# Review of minibinder variants against a DjlA N-terminal domain protein

The target was a bacterial co-chaperone DjlA N-terminal domain-containing protein.

Target sequence: MGEHVNMSWFSNKKKVPQFNHPENMTPIEAVTHLCASIQLADGQADYQEREAWVNAVSELFPEFSEERADRFLKEAQTVLTKKTGSDRMNYILDVINRIKVLLSDEQINVLSPKLSELIEADGIVMTAEMEIAKLVESQLGVSISVDDDL

Starting binder sequence: NNSPLILTPSDIMAEIRLLLPIIAAMIALVAFHPEKSPEELSSLLDKAIDMYREEKRRRRERIAKAREQQ

A model of the two together, with the target as the first chain:
């Protein structure tokens, strides 16, 4: 009885990182923080936005659990709610710049027509959240065109 | 008077709020999987688009049904 097998659980390694610098984010961290910034733009988060994120990540990334997707989103929201005014905007711009670094031209070429197809649906009215989405478009160099074909 | 489905500003905001997580997931999918072929990525991206379109369709059906009761 001199040794316990589970004492490693008591290591103090579960710090919430206050050193999440956008320049060091993985792709999933960066886009999760962008998603959170859009959700907080007018202060009216919807549970369906959270469900949509969790469902999309778990379906598109089978190795990425629903709990992990939810945890990443909560961490991003915690970071963003601690920032105000220009500090928040500068953080969001840094996140966008990280995403821009993470994508190659070849990856943008695959993504761009799919984003156009997604956004082309039915003439969605522009809002504050879409202004952030358009900033992502301009910073990533993604070309989104709305076709008027019937 | 005809009564086409008219979305309120709140209904439109709800649809837009569904769109943004899908965009973020599509960006992450492409960035996280540089090993996948363009065709494999395209197939997965189509799945994300289908998820959004299905949820949008379901929401609009609920709105239309609620308005028939008034």
């Amino acid at each position: 009885m001199g040794e316990h097998v589970n004492m490693s659980w008591f290591s103090n390694k579960k710090k919430v990182p206050q050193f999440n610098h956008p320049e060091n984010m993985t792709p999933i961290e960066a886009v999760t923080h962008l998603c959170a910034s859009i959700q907080l733009a007018d202060g009216q988060a919807d549970y369906q936005e959270r469900e949509a994120w969790v469902n999309a990540v778990s379906e598109l990334f089978p190795e990425f659990s629903e709990e992990r997707a939810d945890r990443f989103l909560k961490e991003a929201q915690t970071v963003l709610t601690k920032k105000t005014g220009s500090d928040r905007m500068n953080y969001i711009l840094d996140v966008i710049n990280r995403i821009k670094v993470l994508l190659s031209d070849e990856q943008i070429n695959v993504l761009s027509p799919k984003l156009s197809e997604l956004i082309e649906a039915d003439g969605i009215v522009m809002t504050a959240e879409m202004e952030i989405a358009k900033l992502v478009e301009s910073q990533l160099g993604v070309s989104i065109s709305v076709d008027d074909d019937l | 008077n005809n009564s086409p489905l008219i979305l309120t500003p709140s209904d439109i905001m709800a649809e837009i709020r569904l769109l943004l997580p899908i965009i973020a997931a599509m960006i992450a999918l492409v960035a996280f999987h540089p090993e996948k072929s363009p065709e494999e990525l395209s197939s997965l991206l189509d799945k994300a688009i289908d998820m959004y379109r299905e949820e949008k369709r379901r929401r609009r059906e609920r709105i239309a049904k609620a308005r028939e009761q008034q």

All structures and binding outcomes described here were predicted by a computational model, and none was measured in an experiment.

## Trial 1: Arg53→Lys

Arg53, on the binder's second helix, only grazed the target's Glu117. With lysine in its place, the design was predicted to bind about as well as the start, which remained the incumbent.

Lys53 formed a salt bridge with Glu117, and binder Ala24 shifted from target Val31 to Cys35. The new ion pair may have added little because charged groups must give up favorable interactions with water to meet.

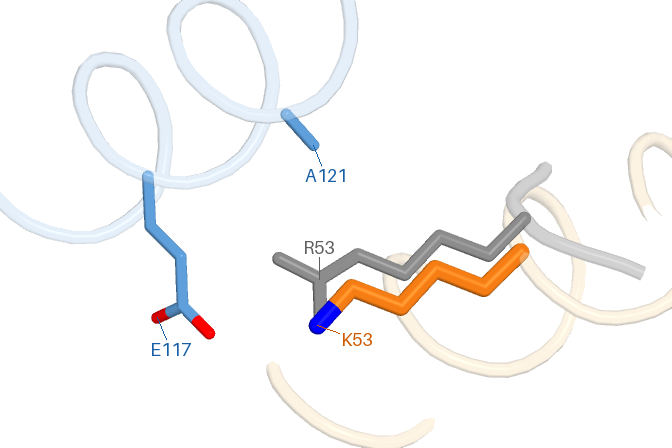
Arg53→Lys beside target Glu117 and Ala121, with the old side chain in gray, the new one in orange and the target's residues in blue. The close-ups each come from a single predicted structure, whose polar contacts are dashed; a bond that most other predictions lack is treated as absent in the text.

## Trial 2: Ile49→Leu

The binder's Ile49, also on the second helix, rested against target Lys114, Glu117 and Leu118. The leucine variant was predicted to bind worse and was set aside.

The model could not place this variant on the target with confidence, so its contacts were unknown. Isoleucine's branching may have suited this site better, but no reliable structure supported that explanation.

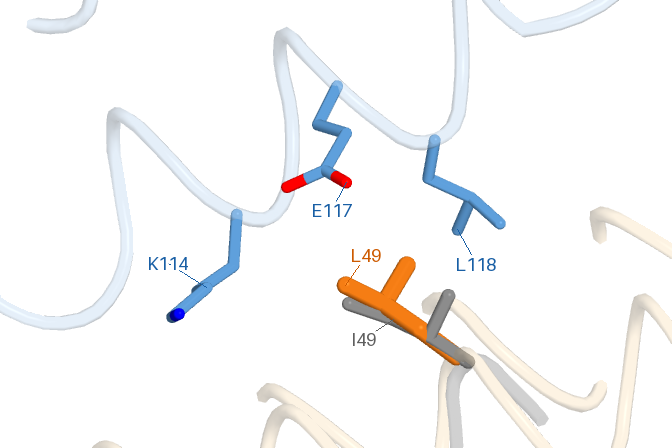
Ile49→Leu shown with target Lys114, Glu117 and Leu118.

## Trial 3: Arg17→Val

On the binder's first helix, Arg17 made salt bridges with target Asp42 and Glu49, hydrogen-bonded to the backbone of Gln44, and lay against Gln44 and Glu49. Valine left predicted binding essentially unchanged, and the incumbent kept its arginine.

Val17 retained only the packing with Glu49. Elsewhere, binder Leu29 reached target Leu60, while binder Ala24 and Ala31 left target Val31 and Pro27, respectively. The contacts did not clearly explain why losing the salt bridges cost so little.

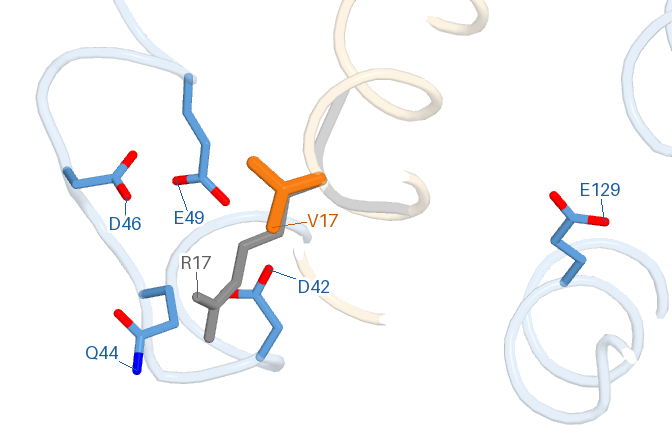
Arg17→Val among target Asp42, Gln44, Asp46, Glu49 and Glu129.

## Trial 4: Pro21→Ile

Pro21 sat within the binder's first helix, touching target Cys35, Ala52 and Trp53. The isoleucine variant was predicted to bind far better and became the incumbent, so Ile21 was carried forward.

Ile21 kept those partners and added target Glu49. Binder Lys47 gained target Leu60, and binder Arg59 gained a hydrogen bond to the target's Gln48 backbone and a salt bridge with Glu49, although binder Ala24 lost target Val31. Isoleucine probably filled this largely nonpolar site more fully. It also supplied the backbone NH that proline lacks, which may have steadied the helix.

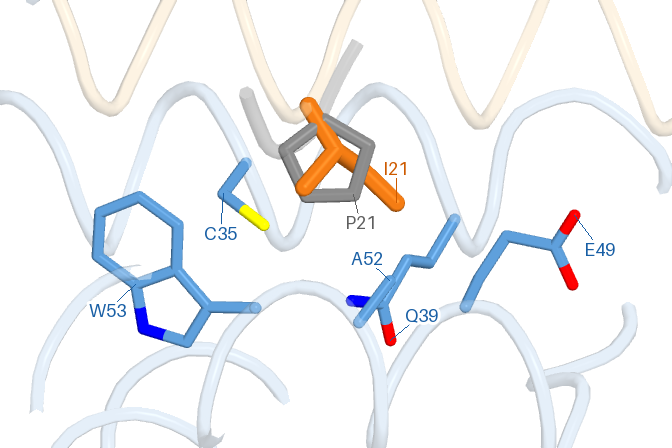
Pro21→Ile facing target Cys35, Gln39, Glu49, Ala52 and Trp53.

## Trial 5: Leu29→Ile

Toward the end of the binder's first helix, Leu29 leaned on target Phe61. Changing it to isoleucine gave a design predicted to bind worse than the incumbent, and leucine stayed.

Ile29 touched target Leu60 instead of Phe61. Branching closer to the backbone may have put the aromatic ring out of reach, with Leu60 an inadequate replacement.

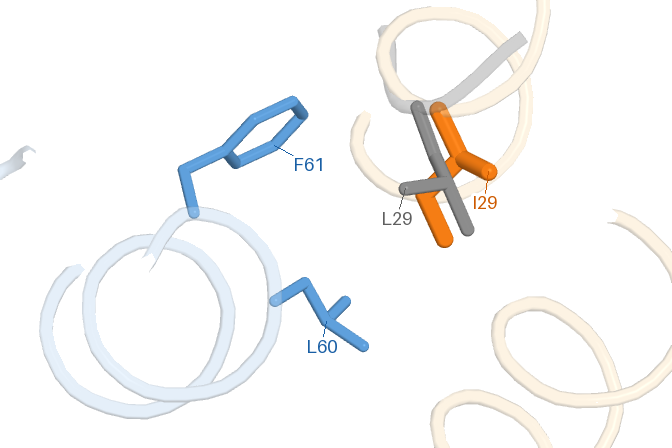
Leu29→Ile next to target Leu60 and Phe61.

## Trial 6: Leu29→Met

This mutation replaced the same binder leucine, the neighbor of target Phe61, with methionine. Predicted binding was about level with the incumbent's, and the change was not adopted.

Met29 spanned both Leu60 and Phe61 of the target, while binder Lys47 and Met51 lost their hold on Leu60. Together with the isoleucine result, this suggested that keeping Phe61 mattered more at this position than reaching Leu60.

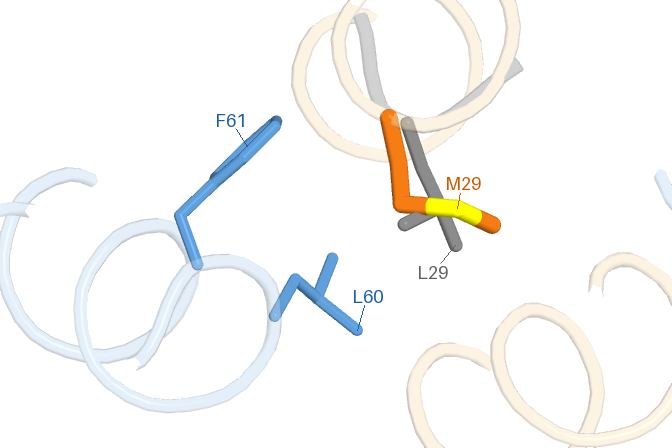
Leu29→Met with target Leu60 and Phe61.

## Trial 7: Leu18→Asn

Leu18, on the binder's first helix, made only glancing contact with target Glu49 and Ala52. With asparagine there, the binder was predicted to bind far worse, and the mutation was dropped.

Asn18 merely brushed Ala52. Binder Arg17 lost target Ile38, and binder Arg59 lost its polar links to target Gln48 and Glu49. New contacts from binder Ile23 to target Ile119 and from binder Arg53 to the target's Glu117 backbone did not compensate. Asparagine is polar and a poor helix former, so it may have weakened the structure that positioned other interface residues.

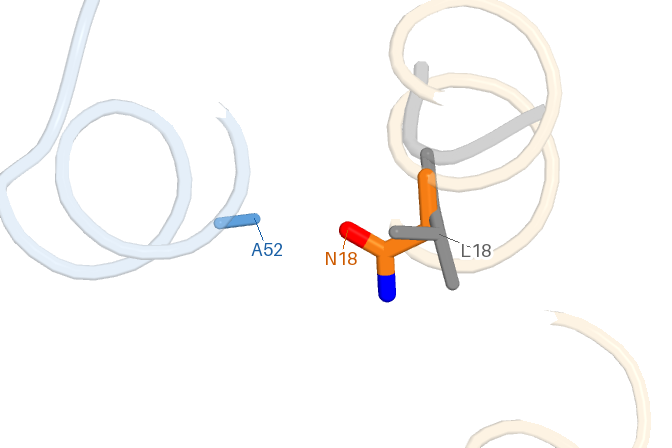
Leu18→Asn near target Ala52.

## Trial 8: Tyr52→Met

From the binder's second helix, Tyr52 lay against target Leu118. Methionine made predicted binding worse, so the tyrosine was retained.

Met52 still touched Leu118, and binder Ile23 gained target Ile119, so no lost contact accounted for the result. A broad, rigid ring may simply have covered the leucine better than a flexible chain did.

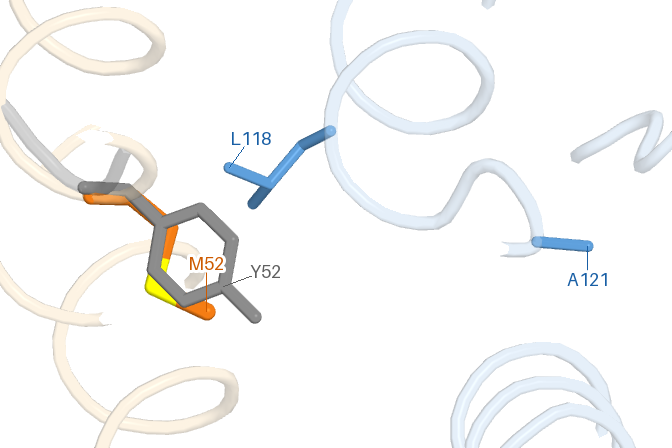
Tyr52→Met alongside target Leu118 and Ala121.

## Trial 9: Ala25→Tyr

The binder's Ala25, on the first helix, lightly touched target Val31, Trp53, Ala56, Leu60 and Phe61. The tyrosine variant was predicted to bind far worse than the incumbent and went no further.

Tyr25 pressed against Ala56 and Leu60, but binder Ile21 came away from target Ala52 and Trp53, and binder Lys47 from Leu60. The space around the alanine was probably too tight for so large a ring, which appeared to wedge neighboring contacts apart.

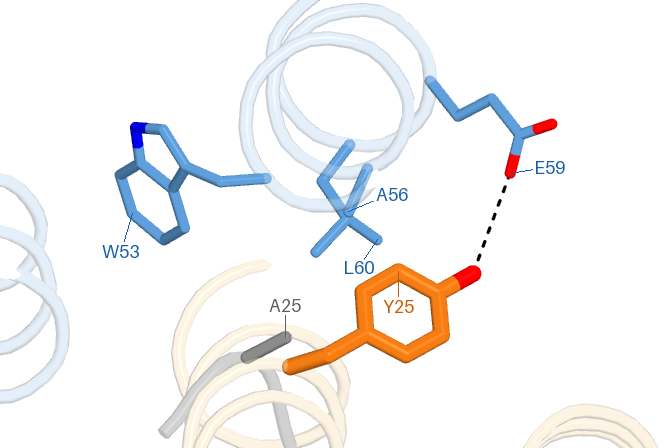
Ala25→Tyr amid target Trp53, Ala56, Glu59 and Leu60.

## Trial 10: Lys56→Arg

In the incumbent, Lys56 on the second helix was just within reach of target Ala121 and Asp122. The design was predicted to bind much the same with arginine, and lysine remained.

Arg56 formed a salt bridge with Asp122, while binder Ile21 lost target Ala52. As in trial 1, an added ion pair brought no clear benefit, perhaps because water competed for the charges or the lost packing offset it.

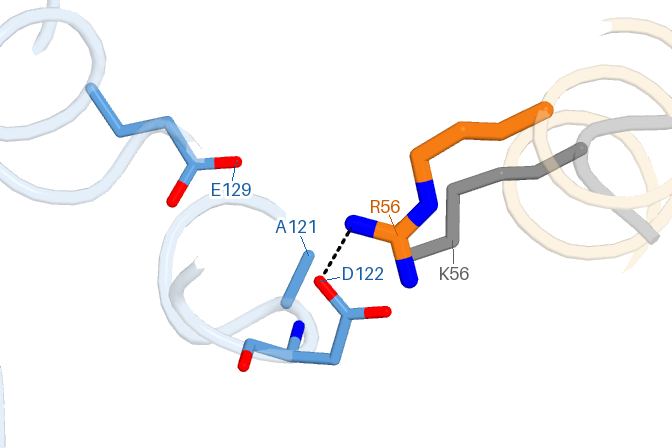
Lys56→Arg shown with target Ala121, Asp122 and Glu129.

## Trial 11: Pro38→Ile

Pro38, at the beginning of the binder's second helix, contacted target Val110. Here isoleucine produced a design predicted to bind worse, and the incumbent stood.

Ile38 touched the same valine, leaving the decline unexplained by contacts. Proline often suits the first turn of a helix, where no backbone NH is needed for helical hydrogen bonding. That could be why the same exchange fared differently at position 21.

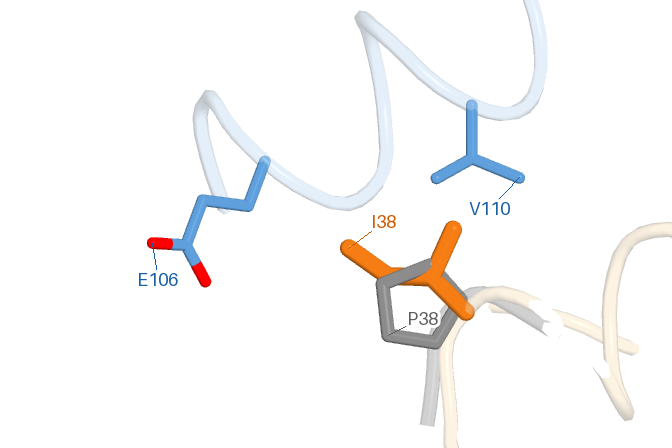
Pro38→Ile beside target Glu106 and Val110.

## Trial 12: Leu19→His

Leu19, on the binder's first helix, made a hydrophobic contact with target Leu118. Predicted binding was far worse with histidine, which was not kept.

His19 hydrogen-bonded to the backbone of Leu118 and touched target Leu118, Ile119 and Asp122. Placing a polar ring against nonpolar side chains probably cost more in lost hydration than the hydrogen bond returned.

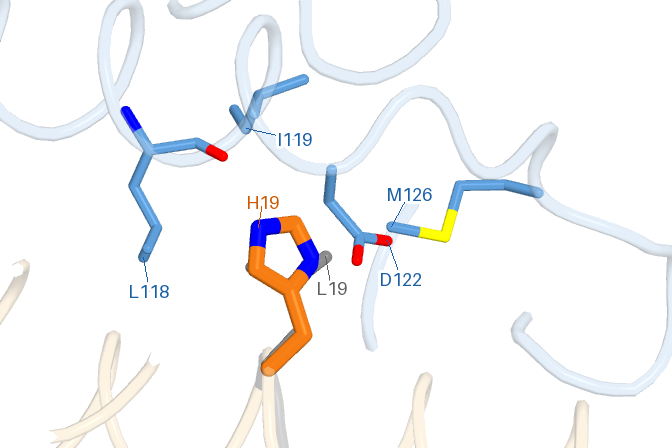
Leu19→His among target Leu118, Ile119, Asp122 and Met126.

## Trial 13: Ala14→Ile

Earlier in the binder's first helix, Ala14 skimmed target Glu49. The isoleucine variant was predicted to bind worse, leaving alanine in place.

Ile14 made only faint contact with target Gln48. Meanwhile binder Ile21 lost target Cys35, and binder Arg59 lost its bonds to Gln48 and Glu49. The bulkier, branched residue may have disturbed its neighbors without finding a surface of its own to cover.

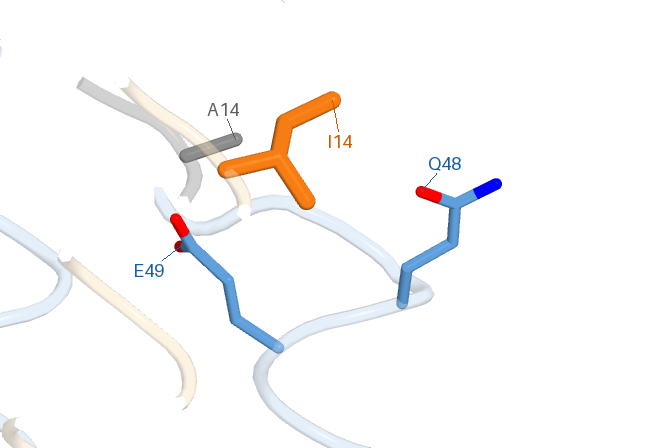
Ala14→Ile near target Gln48 and Glu49.

## Trial 14: Arg17→Leu

The incumbent's Arg17 lay along target Ile38 and Glu49 and formed a salt bridge with Asp42. With leucine, the design was predicted to bind far worse, and arginine was retained.

Leu17 found no consistent partner on the target. Binder Lys47 and Ala48 both left target Leu60, and binder Arg59 lost its hydrogen bond to target Gln48, though binder Ile27 gained target Ile99.

Loss of charge alone was an incomplete explanation, since valine had been tolerated in trial 3. Valine, however, had kept contact with Glu49 and was tested alongside Pro21. Either side-chain shape or a greater reliance on arginine once Ile21 was present could have made the difference.

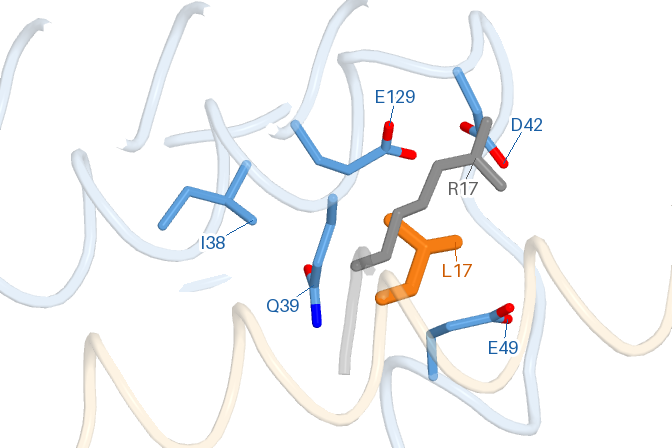
Arg17→Leu with target Ile38, Gln39, Asp42, Glu49 and Glu129.

## Trial 15: Phe32→Glu

Phe32 ended the binder's first helix, resting against target Phe61. The glutamate variant was predicted to bind better and took over as the incumbent, now carrying Pro21→Ile + Phe32→Glu.

Glu32 kept Phe61, reached target Pro27 and Ile28, and hydrogen-bonded to the Ile28 backbone. Binder Ile16, Met26 and Ile27 gained target Ala128, Leu118 and Leu103, respectively, while binder Ile21 lost target Cys35. The target's Ile28 lay near the start of a helix, where free backbone NH groups welcome a carboxylate, so glutamate plausibly capped that helix.

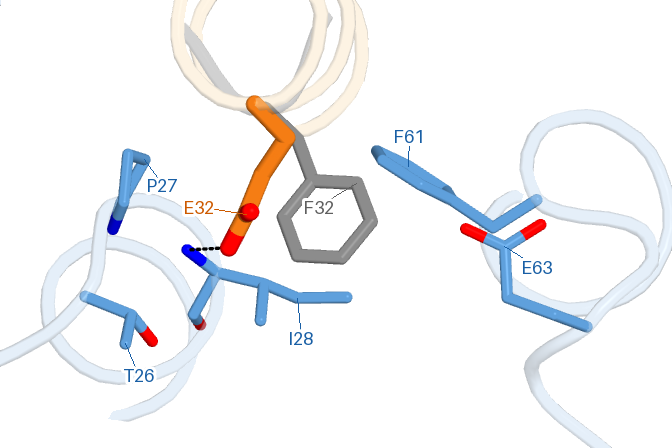
Phe32→Glu facing target Thr26, Pro27, Ile28, Phe61 and Glu63.

## Trial 16: Leu19→Phe

In the new incumbent, binder Leu19 touched target Leu118 and Ile132. Phenylalanine worsened predicted binding and was not carried forward.

Phe19 kept both partners and added target Ile119 and Glu129. As with histidine, wider contact did not mean a better fit. Since phenylalanine is nonpolar, the result suggested that a rigid ring was itself awkward here, with histidine's polarity an additional burden.

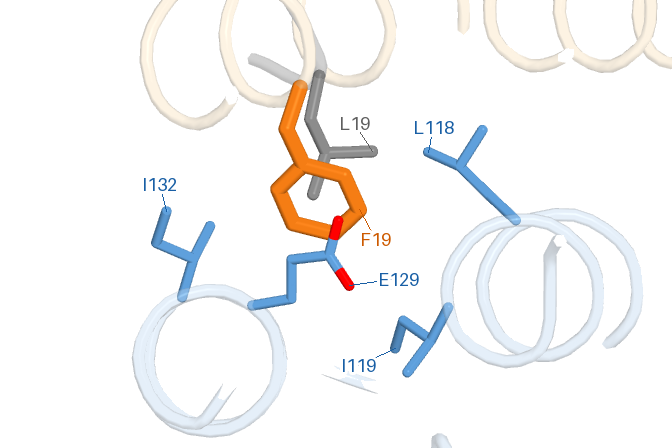
Leu19→Phe amid target Leu118, Ile119, Glu129 and Ile132.

## Trial 17: Lys47→Tyr

Lys47, on the binder's second helix, held target Glu59 through a salt bridge and a hydrogen bond to its backbone, and also lay against target Leu60. The tyrosine variant was predicted to bind about equally well, so the incumbent was unchanged.

Tyr47 hydrogen-bonded to Glu59 and maintained the Leu60 contact. A polar tip on a nonpolar stem seemed sufficient here, with or without a positive charge.

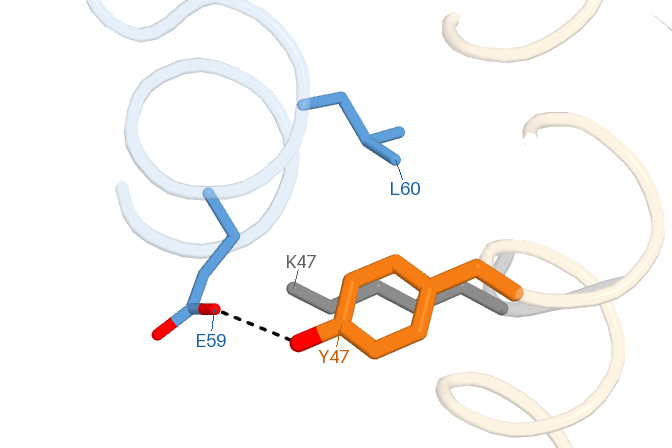
Lys47→Tyr next to target Glu59 and Leu60.

## Trial 18: Met51→Ile

One turn farther along, binder Met51 stretched across target Asn55, Ala56, Glu59 and Leu60. Isoleucine made little difference to predicted binding, and methionine stayed.

The shorter Ile51 reached only Glu59 and Leu60. This implied that the contacts with Asn55 and Ala56 contributed little from this position.

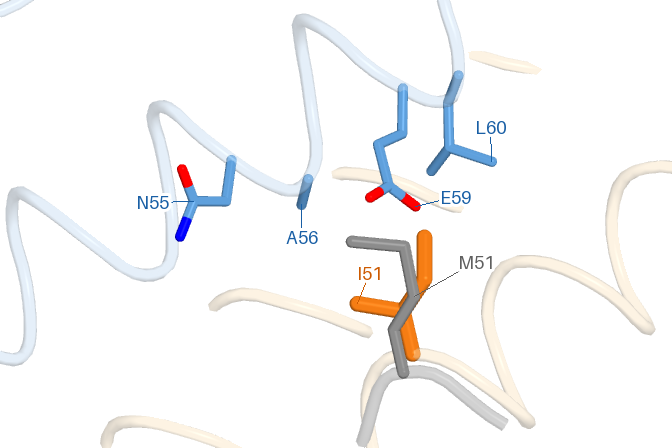
Met51→Ile alongside target Asn55, Ala56, Glu59 and Leu60.

## Trial 19: Leu19→Met

Methionine replaced binder Leu19, which sat against target Leu118 and Ile132. The resulting design was predicted to bind about as well as the incumbent and did not displace it.

Met19 touched target Leu118, Ile119, Glu129 and Ile132, while binder Met26 lost Leu118. Phenylalanine had reached the same residues with a poorer result, which supported the inference that this site preferred a nonpolar chain able to adjust its shape.

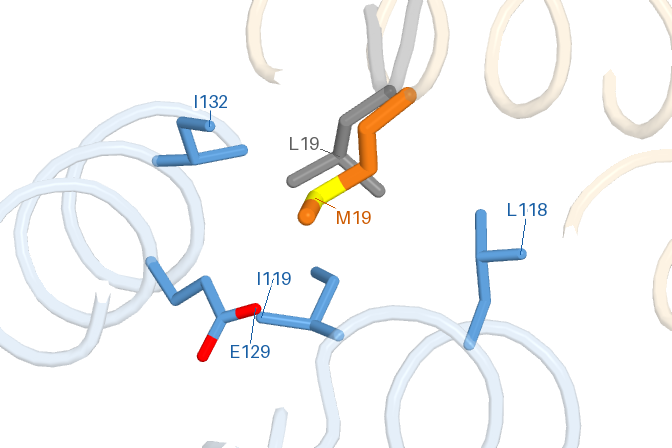
Leu19→Met with target Leu118, Ile119, Glu129 and Ile132.

## The best design

The best design overall was the variant from trial 15, Pro21→Ile + Phe32→Glu. It was predicted to bind far better than the start, and its interface was modelled with confidence.

Final binder sequence: NNSPLILTPSDIMAEIRLLLIIIAAMIALVAEHPEKSPEELSSLLDKAIDMYREEKRRRRERIAKAREQQ

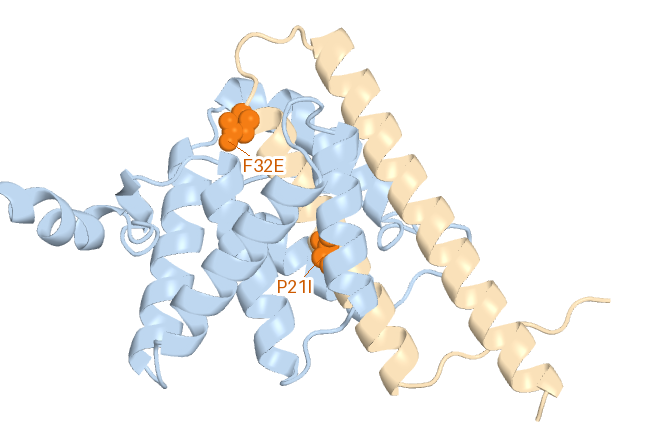
The whole final complex, with the target in pale blue, the binder in pale orange and the side chains that differ from the start as orange spheres.

## What the target wants from a binder

The predictions favored a largely aliphatic first helix with well-placed charges on either side of its hydrophobic stretch. Ile21, against target Glu49, Ala52 and Trp53, gave the largest predicted gain. Glu32 gave another, probably by capping the target helix at Ile28. Binder position 19 suited leucine or methionine against target Leu118 and Ile132, and position 29 suited the same pair, which both reached target Phe61. With Ile21 present, Arg17 was worth keeping; in the final model it paired with target Asp42 and Asp46. Binder Ile16, Leu20, Ile23, Met26, Ile27 and Val30 supplied further packing but were not varied.

On the binder's second helix, the predictions favored keeping Pro38 at the start and Ile49 and Tyr52 over target Leu118. Positions 47, 51, 53 and 56 each tolerated the replacement tried, and new salt bridges to target Glu117 or Asp122 brought no clear gain.

The predictions argued against rings at binder position 19, bulky replacements for Ala14 or Ala25, leucine at 17, isoleucine at 29 and asparagine at 18. Residues with little target contact were not necessarily free to change, and touching more of the target did not by itself improve predicted binding.